Designing a minibinder against an SMI1/KNR4 family protein

Our target is an SMI1/KNR4 family protein from Sphingomonadaceae: MENGNRFIRKLPDDRSLGYLHKLFTPLDDAGLERLHQALEQPFPAEFSSFLQWSNGASLFDNKIYLFGGIGSLSRDLSPEKQQPISIDDNNRIFAATNGARWADGWRVIGSVVGWSSSYAIELHRDGRCAITSEQVARSMPSFTQCLSTVIDRVDACFSCDGIIDRSHAELESALASLIRPQ

We start from this 68-residue minibinder: MTPKEKLKILLEVLLPKFKNDVESLVQLRMFKGKFKDEESKKIVEELLSELPPSEATVKRIEDFIAED

This is the structural model for those sequences.
């Protein structure tokens, strides 16, 4: 998994307050099974492995969210620890609002967030991964390829000091290009 | 499923999360385009402009969810 994490972690003063990438305690087997039951299908192996490495993520100062499992699975002893955005909750909404895609085997597993825009990251039971916006989708063969594409586009919006060095319009334009066909 | 029923599901998911601006914002933005009727659009846009919502707004949402 290619990432700007190494680049961003060198920011001088964000270690305690502004860590741009957040990872979560790995999801255990019981948690993964509960998610599969709630979603009525298993995840492709790549994403299951990701969740068991990190139960979701927040990347690039909250520009990329990968969702995770929440609830009794988290043994967070510190009140300062954050929970991931819930796969269960988002898919409850997704099933209601995207019934045809749900029936076809798509599930929502993340989001790319601009200044005013938001794009869903969707994962099909056969391993395809897509970035979607309202009526448009760009599908890629795998979770890894999709995530790498998203990371590369978002990382290009950050300076070497780990801040967004783009106007709001430039950021929105850069993110909109994620759904353009290659 | 009716637009009102879909909106109730969205709001039920959001209700316990309103103190978490980030998750509420992500969810509202990601799903707002799925609500084509003017009343649902108005509610979604109102919430987007008022995160976190006031106690009065939370109460109105609770009442809306509790309706038949």
């Amino acid at each position: 998994m290619e990432n700007g994490n190494r680049f961003i972690r060198k920011l001088p003063d964000d270690r305690s307050l502004g860590y741009l990438h957040k990872l979560f305690t790995p999801l255990d087997d019981a948690g993964l099974e509960r998610l599969h039951q709630a979603l009525e299908q298993p995840f492709p192996a790549e994403f299951s492995s990701f969740l068991q490495w990190s139960n979701g993520a927040s990347l690039f100062d909250n520009k990329i969210y990968l969702f995770g499992g929440i609830g009794s699975l988290s043994r967070d002893l510190s009140p300062e620890k954050q929970q991931p955005i819930s796969i269960d909750d988002n898919n409850r909404i997704f099933a209601a609002t995207n019934g045809a895609r749900w029936a076809d085997g798509w599930r929502v597993i993340g989001s790319v967030v601009g200044w005013s825009s938001s794009y869903a990251i969707e994962l099909h039971r056969d391993g395809r991964c897509a970035i979607t916006s309202e009526q448009v989708a760009r599908s890629m063969p795998s979770f890894t390829q999709c995530l790498s594409t998203v990371i590369d586009r978002v990382d290009a919006c950050f300076s070497c000091d780990g801040i967004i060095d783009r106007s709001h319009a430039e950021l929105e334009s850069a993110l909109a290009s994620l759904i353009r066909p290659q | 499923m009716t637009p009102k029923e879909k909106l109730k599901i969205l709001l039920e998911v959001l209700l316990p999360k309103f103190k978490n601006d980030v998750e509420s914002l992500v969810q509202l933005r990601m799903f707002k385009g799925k609500f084509k009727d003017e009343e649902s659009k108005k509610i979604v846009e109102e919430l987007l402009s008022e995160l976190p919502p006031s106690e009065a707004t939370v109460k109105r949402i609770e009442d809306f969810i509790a309706e038949d």

The site has two neighboring parts. A target helix presents D89, N90, R92, I93, F94, A96 and T97, and beside it lie strands and loops bearing Y65, F67, I85, V108 and A120. The binder's first helix rests along that target helix, while its second reaches across both parts. Every structure and outcome here is computed rather than measured, with effects on binding predicted by evaluating modeled interfaces. Each trial mutates the running best and is judged against it.

Trial 1 is P16Q, and the predicted effect on affinity is strongly detrimental. Binder P16 sits in the loop between the first two helices and has no lasting target contact, yet the variant cannot be placed reliably on the target. Lost contacts do not explain this.

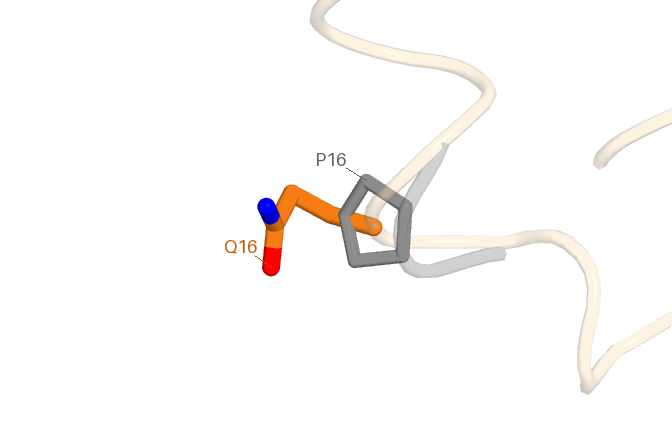
Binder mutation P16Q, with the old side chain gray and the new one orange; target residues, blue in close-ups, are too distant to appear here. In every panel, a dashed line is a polar contact in that particular model; the description keeps to bonds found in a majority of the models.

Trial 2 is V13A, with which affinity is expected to fall sharply. In the binder's first helix, V13 rests against target D89 and I93. Alanine leaves no dependable binding arrangement, perhaps because it is too small to fill that space.

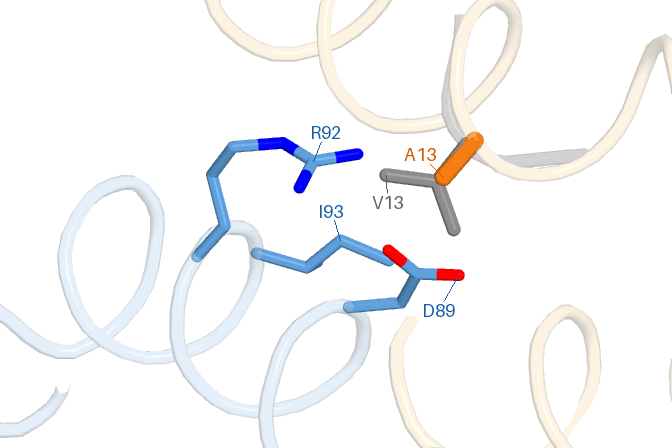
Binder mutation V13A beside target D89, R92 and I93.

Trial 3, I9V, appears to improve predicted binding. In the first helix, isoleucine touches target R92 and A96. Valine keeps A96, while binder V13 picks up R92, so trimming the side chain may let the helix settle more comfortably. We carry I9V forward.

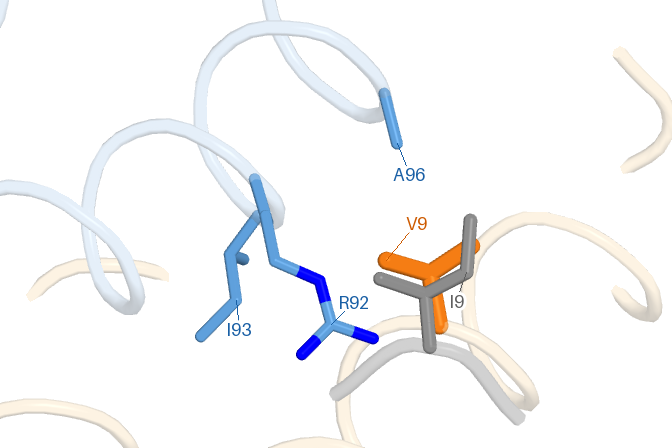
Binder mutation I9V beside target R92, I93 and A96.

Trial 4 is P16Q again, now alongside V9, and modeling suggests a large loss of affinity. The proline still has no steady partner on the target, and glutamine again leaves the binder's placement uncertain.

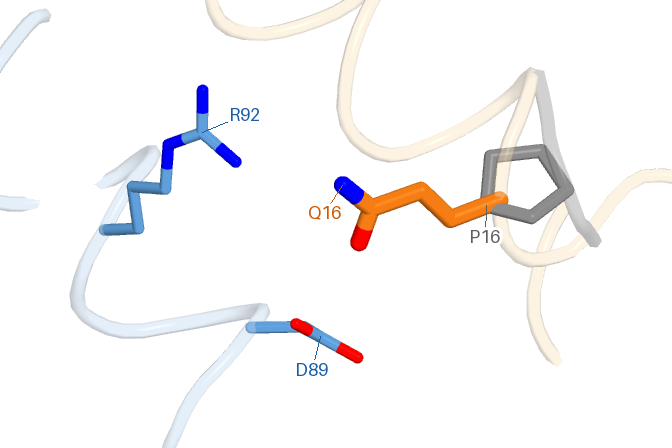
Binder mutation P16Q near target D89 and R92.

Trial 5 is L10Y/Q27H/R29G/M30T, whose predicted binding trails the running best by far. Binder position 10 still touches target I93, and position 27 stays marginal. But in the second helix, glycine gives up R29's hydrogen bonds to the backbone of target G114 and W115, and threonine loses M30's packing against target F67, V108 and A120. The binder also shifts. Shortening these long side chains is a plausible cause, though no mutation is isolated.

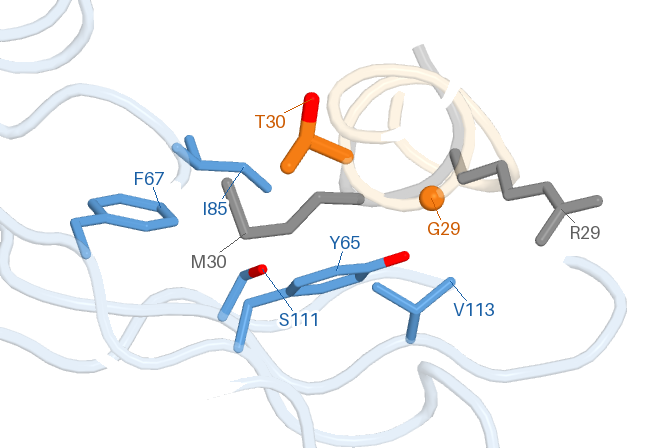
Binder mutations M30T and R29G near target Y65, F67, I85, S111 and V113, with the old binder overlaid on the new pose.

Trial 6 is V9M/K17L/K32R/K34F, which seems, in the model, to bind far less strongly than the running best. Beforehand, binder V9 touches target A96, binder K17 forms a salt bridge with target D89, and binder K32 grazes target S116. Binder K34 hydrogen-bonds to target N98 and the E134 backbone. Leucine and phenylalanine cannot supply those polar interactions, which may help explain why no convincing complex emerges.

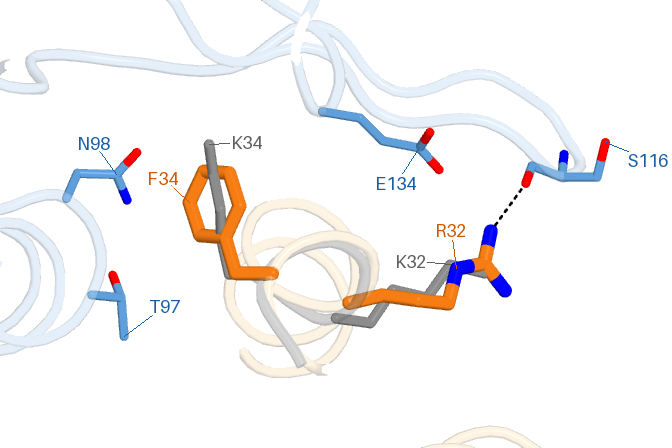
Binder mutations K34F and K32R near target T97, N98, S116 and E134.

Trial 7 is R29K, and its computed effect on affinity is detrimental. Lysine keeps the hydrogen bonds to the backbone of target G114 and W115 but loses contact with target S116 and S118. The charge is unchanged, so arginine's broad, flat end probably offers useful packing.

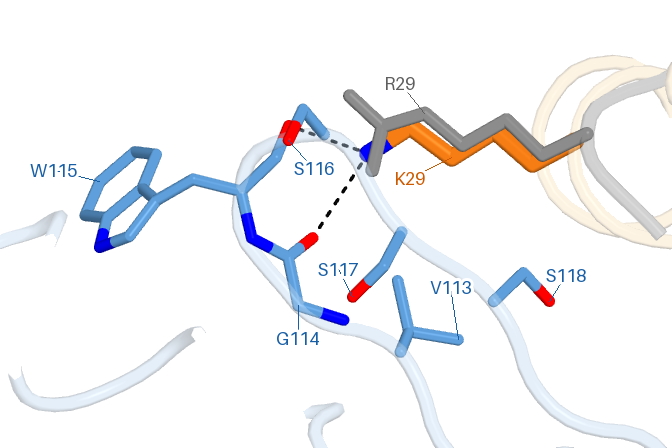
Binder mutation R29K beside the target stretch from V113 to S118.

Trial 8 is K17T, with which predicted affinity drops steeply. From the binder's loop, lysine reaches target D89, lying against it and pairing with its charge. Threonine, short and neutral, holds no target contact, suggesting that D89 benefits from a positive partner.

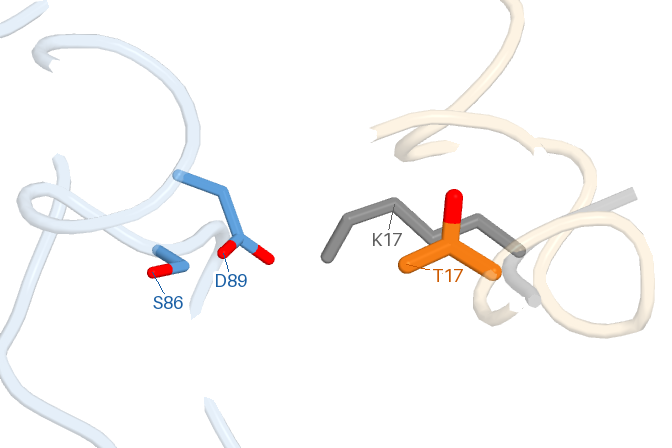
Binder mutation K17T near target S86 and D89.

Trial 9, K6Q/F18D/Q27T/K34N, appears to improve modeled binding. Binder Q6 keeps the lysine's contact with target T97 and adds a hydrogen bond to the target's A96 backbone. In the loop, where F18 had no regular partner, D18 bonds to the backbone of target R75. Binder T27 turns a glancing contact into a hydrogen bond with target N90, while binder N34 keeps target T97 but gives up the lysine's hydrogen bonds.

Notice also that binder K19 takes over the salt bridge to target D89 from binder K17, although it comes near the positive target R75. The new polar contacts may outweigh the losses, but we cannot credit any single mutation. All four go forward.

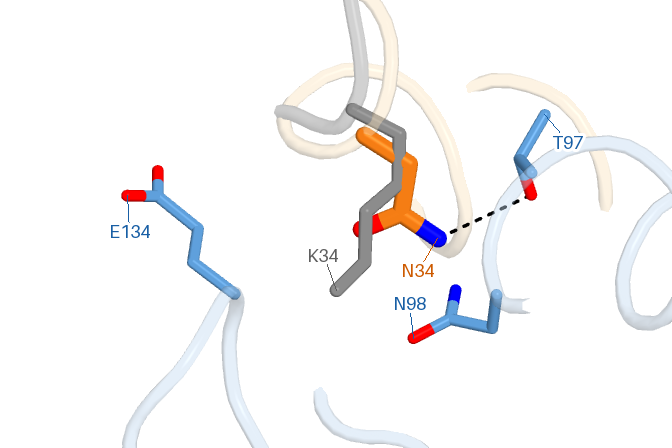
Binder mutation K34N near target T97, N98 and E134.

Trial 10 is E12D/V13I/E23M/F31Q, and modeling suggests that much affinity is lost. In the running best, binder E12 and E23 form salt bridges with target R92 and R75, respectively. Binder V13 lies against the target helix, as does binder F31, at target N90, I93 and F94. The variant has no trustworthy placement, possibly because charge pairing and nonpolar packing are disturbed together.

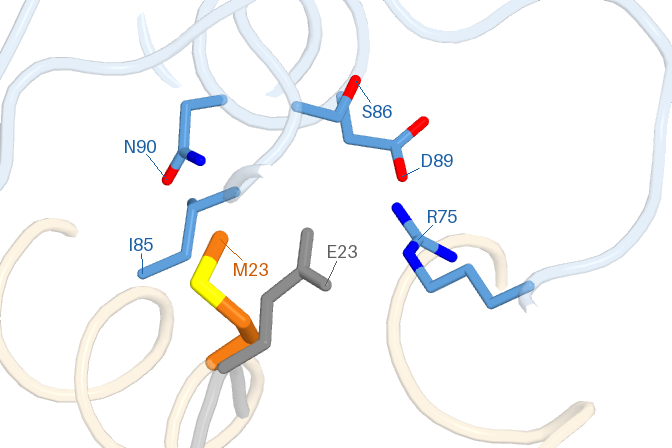
Binder mutation E23M near target R75, I85, S86, D89 and N90, with the variant overlaid on the earlier pose.

Trial 11 returns to P16Q, and its predicted binding surpasses that of the running best. Where proline had no stable contact, glutamine hydrogen-bonds to target D89, although binder D18 and N34 lose their packing against target R75 and T97. This same mutation fared badly twice before. The mutations of trial 9, which changed how this loop meets the target, presumably let glutamine find its partner. We keep P16Q.

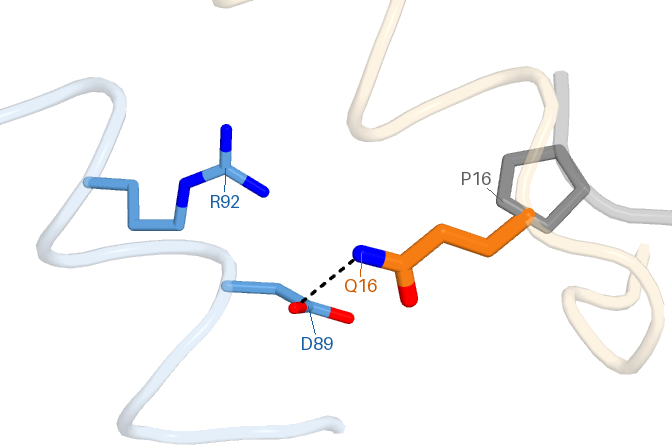
Binder mutation P16Q with target D89 and R92.

Trial 12 is V9Q, which seems by prediction to bind less strongly than the running best. Valine now nestles against target R92, I93 and A96. Glutamine keeps A96 and hydrogen-bonds to R92 but leaves I93. The new bond apparently does not repay the loss of a compact nonpolar fit.

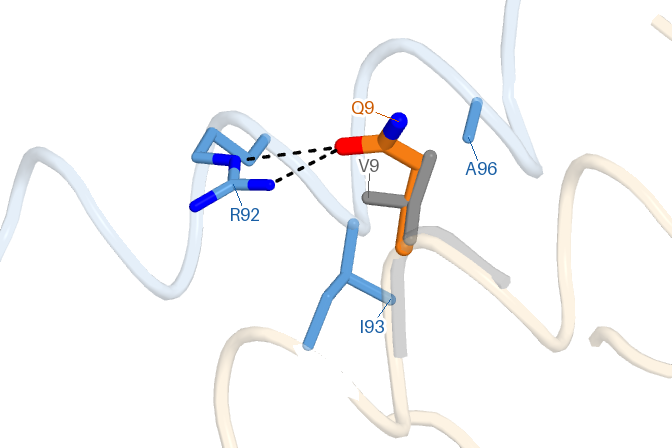
Binder mutation V9Q beside target R92, I93 and A96.

Trial 13 is F31Y, and the expected effect on affinity is severely detrimental. The ring still meets target I93 and F94, and tyrosine hydrogen-bonds to the backbone of target N90. However, binder T27 and M30 both lose N90, and binder V13 loses target R92. Making room for the hydroxyl may unsettle the surrounding interface.

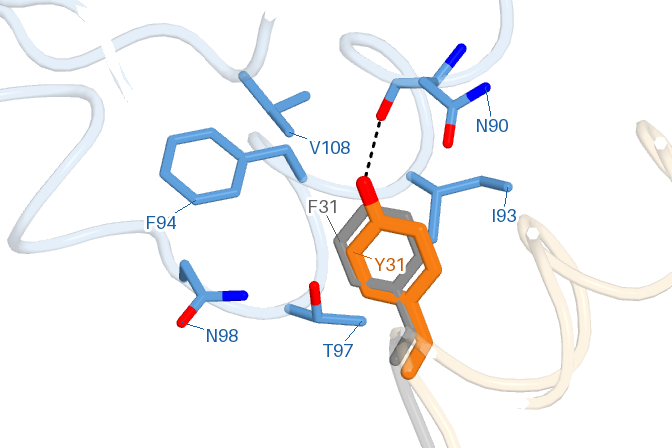
Binder mutation F31Y among target N90, I93, F94, T97, N98 and V108.

Trial 14 repeats V13A on the present running best, and affinity is predicted to decrease greatly. Valine spans target D89, R92 and I93, whereas alanine reaches only I93, and the salt bridge from binder E12 to target R92 disappears. Together with trial 2, this suggests that valine's bulk supports the first helix against the target.

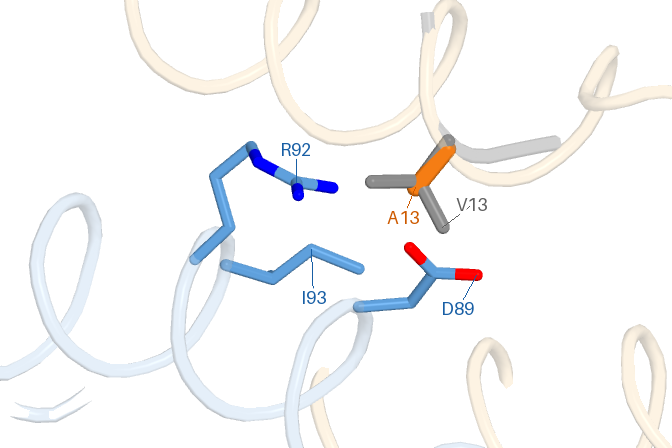
Binder mutation V13A with target D89, R92 and I93.

Trial 15, V26K/T27E/F31N/N34K, appears to impair computed binding badly. In the second helix, V26 had rested on target Y65, F67 and I85, and F31 on the target helix, while binder T27 and N34 bonded to target N90 and N98. No reliable complex is found afterward. Putting a charge into a nonpolar patch and removing an aromatic ring are both likely costs, but we cannot separate them from the other mutations.

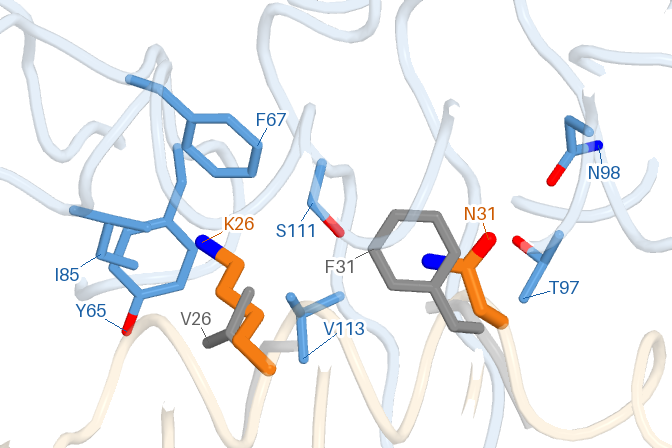
Binder mutations V26K and F31N near target Y65, F67, I85, T97 and N98, with the variant overlaid on the earlier pose.

Trial 16 is L10K, and modeling points to a major loss of affinity. Lysine, like leucine, touches target I93, but the start of the binder rearranges: its M1 and Q6 lose target A96, while its P3 moves against target A96 and T97. A charge beside the nonpolar I93 may be hard to accommodate.

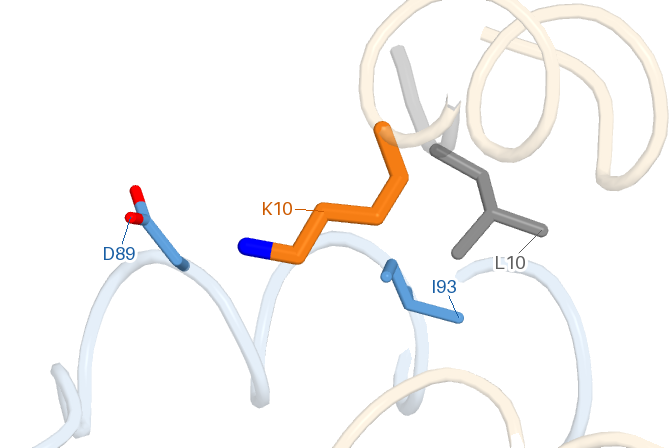
Binder mutation L10K near target D89 and I93, with the old binder overlaid on the new pose.

The overall best comes from trial 11, carries K6Q/I9V/P16Q/F18D/Q27T/K34N, and is predicted to bind far better than the starting design: MTPKEQLKVLLEVLLQKDKNDVESLVTLRMFKGNFKDEESKKIVEELLSELPPSEATVKRIEDFIAED

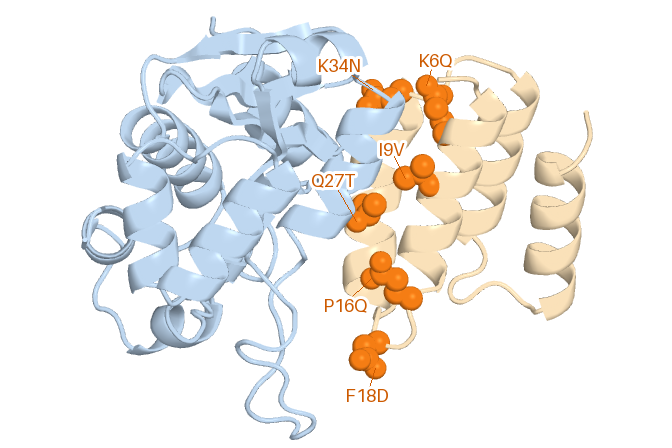
The whole final complex, with the target pale blue, the binder pale orange and side chains that differ from the start as orange spheres.

So what does this target want? The predictions favor a closely fitted nonpolar center. On the binder's first helix, that means valine at 9 and 13 and leucine at 10, gathered around target I93. On the second, it means an unsubstituted phenylalanine ring at 31 against target I93 and F94. Binder V26 and M30 cover the patch around target F67, though they are tested only in combinations.

Around that center, the predictions favor polar partners: binder E12 for target R92, a loop lysine for target D89, and hydrogen bonds from binder Q6, T27 and N34 to target A96, N90 and N98. Glutamine at binder position 16 helps only once the mutations of trial 9 are in place. Arginine is preferred to lysine at binder position 29 where tested, although it is not among the final design's steady contacts.

The predictions argue against shrinking binder V13, leaving target D89 without a positive partner, and putting polar or charged groups at binder positions 9, 10 or 31, even when they offer a new hydrogen bond.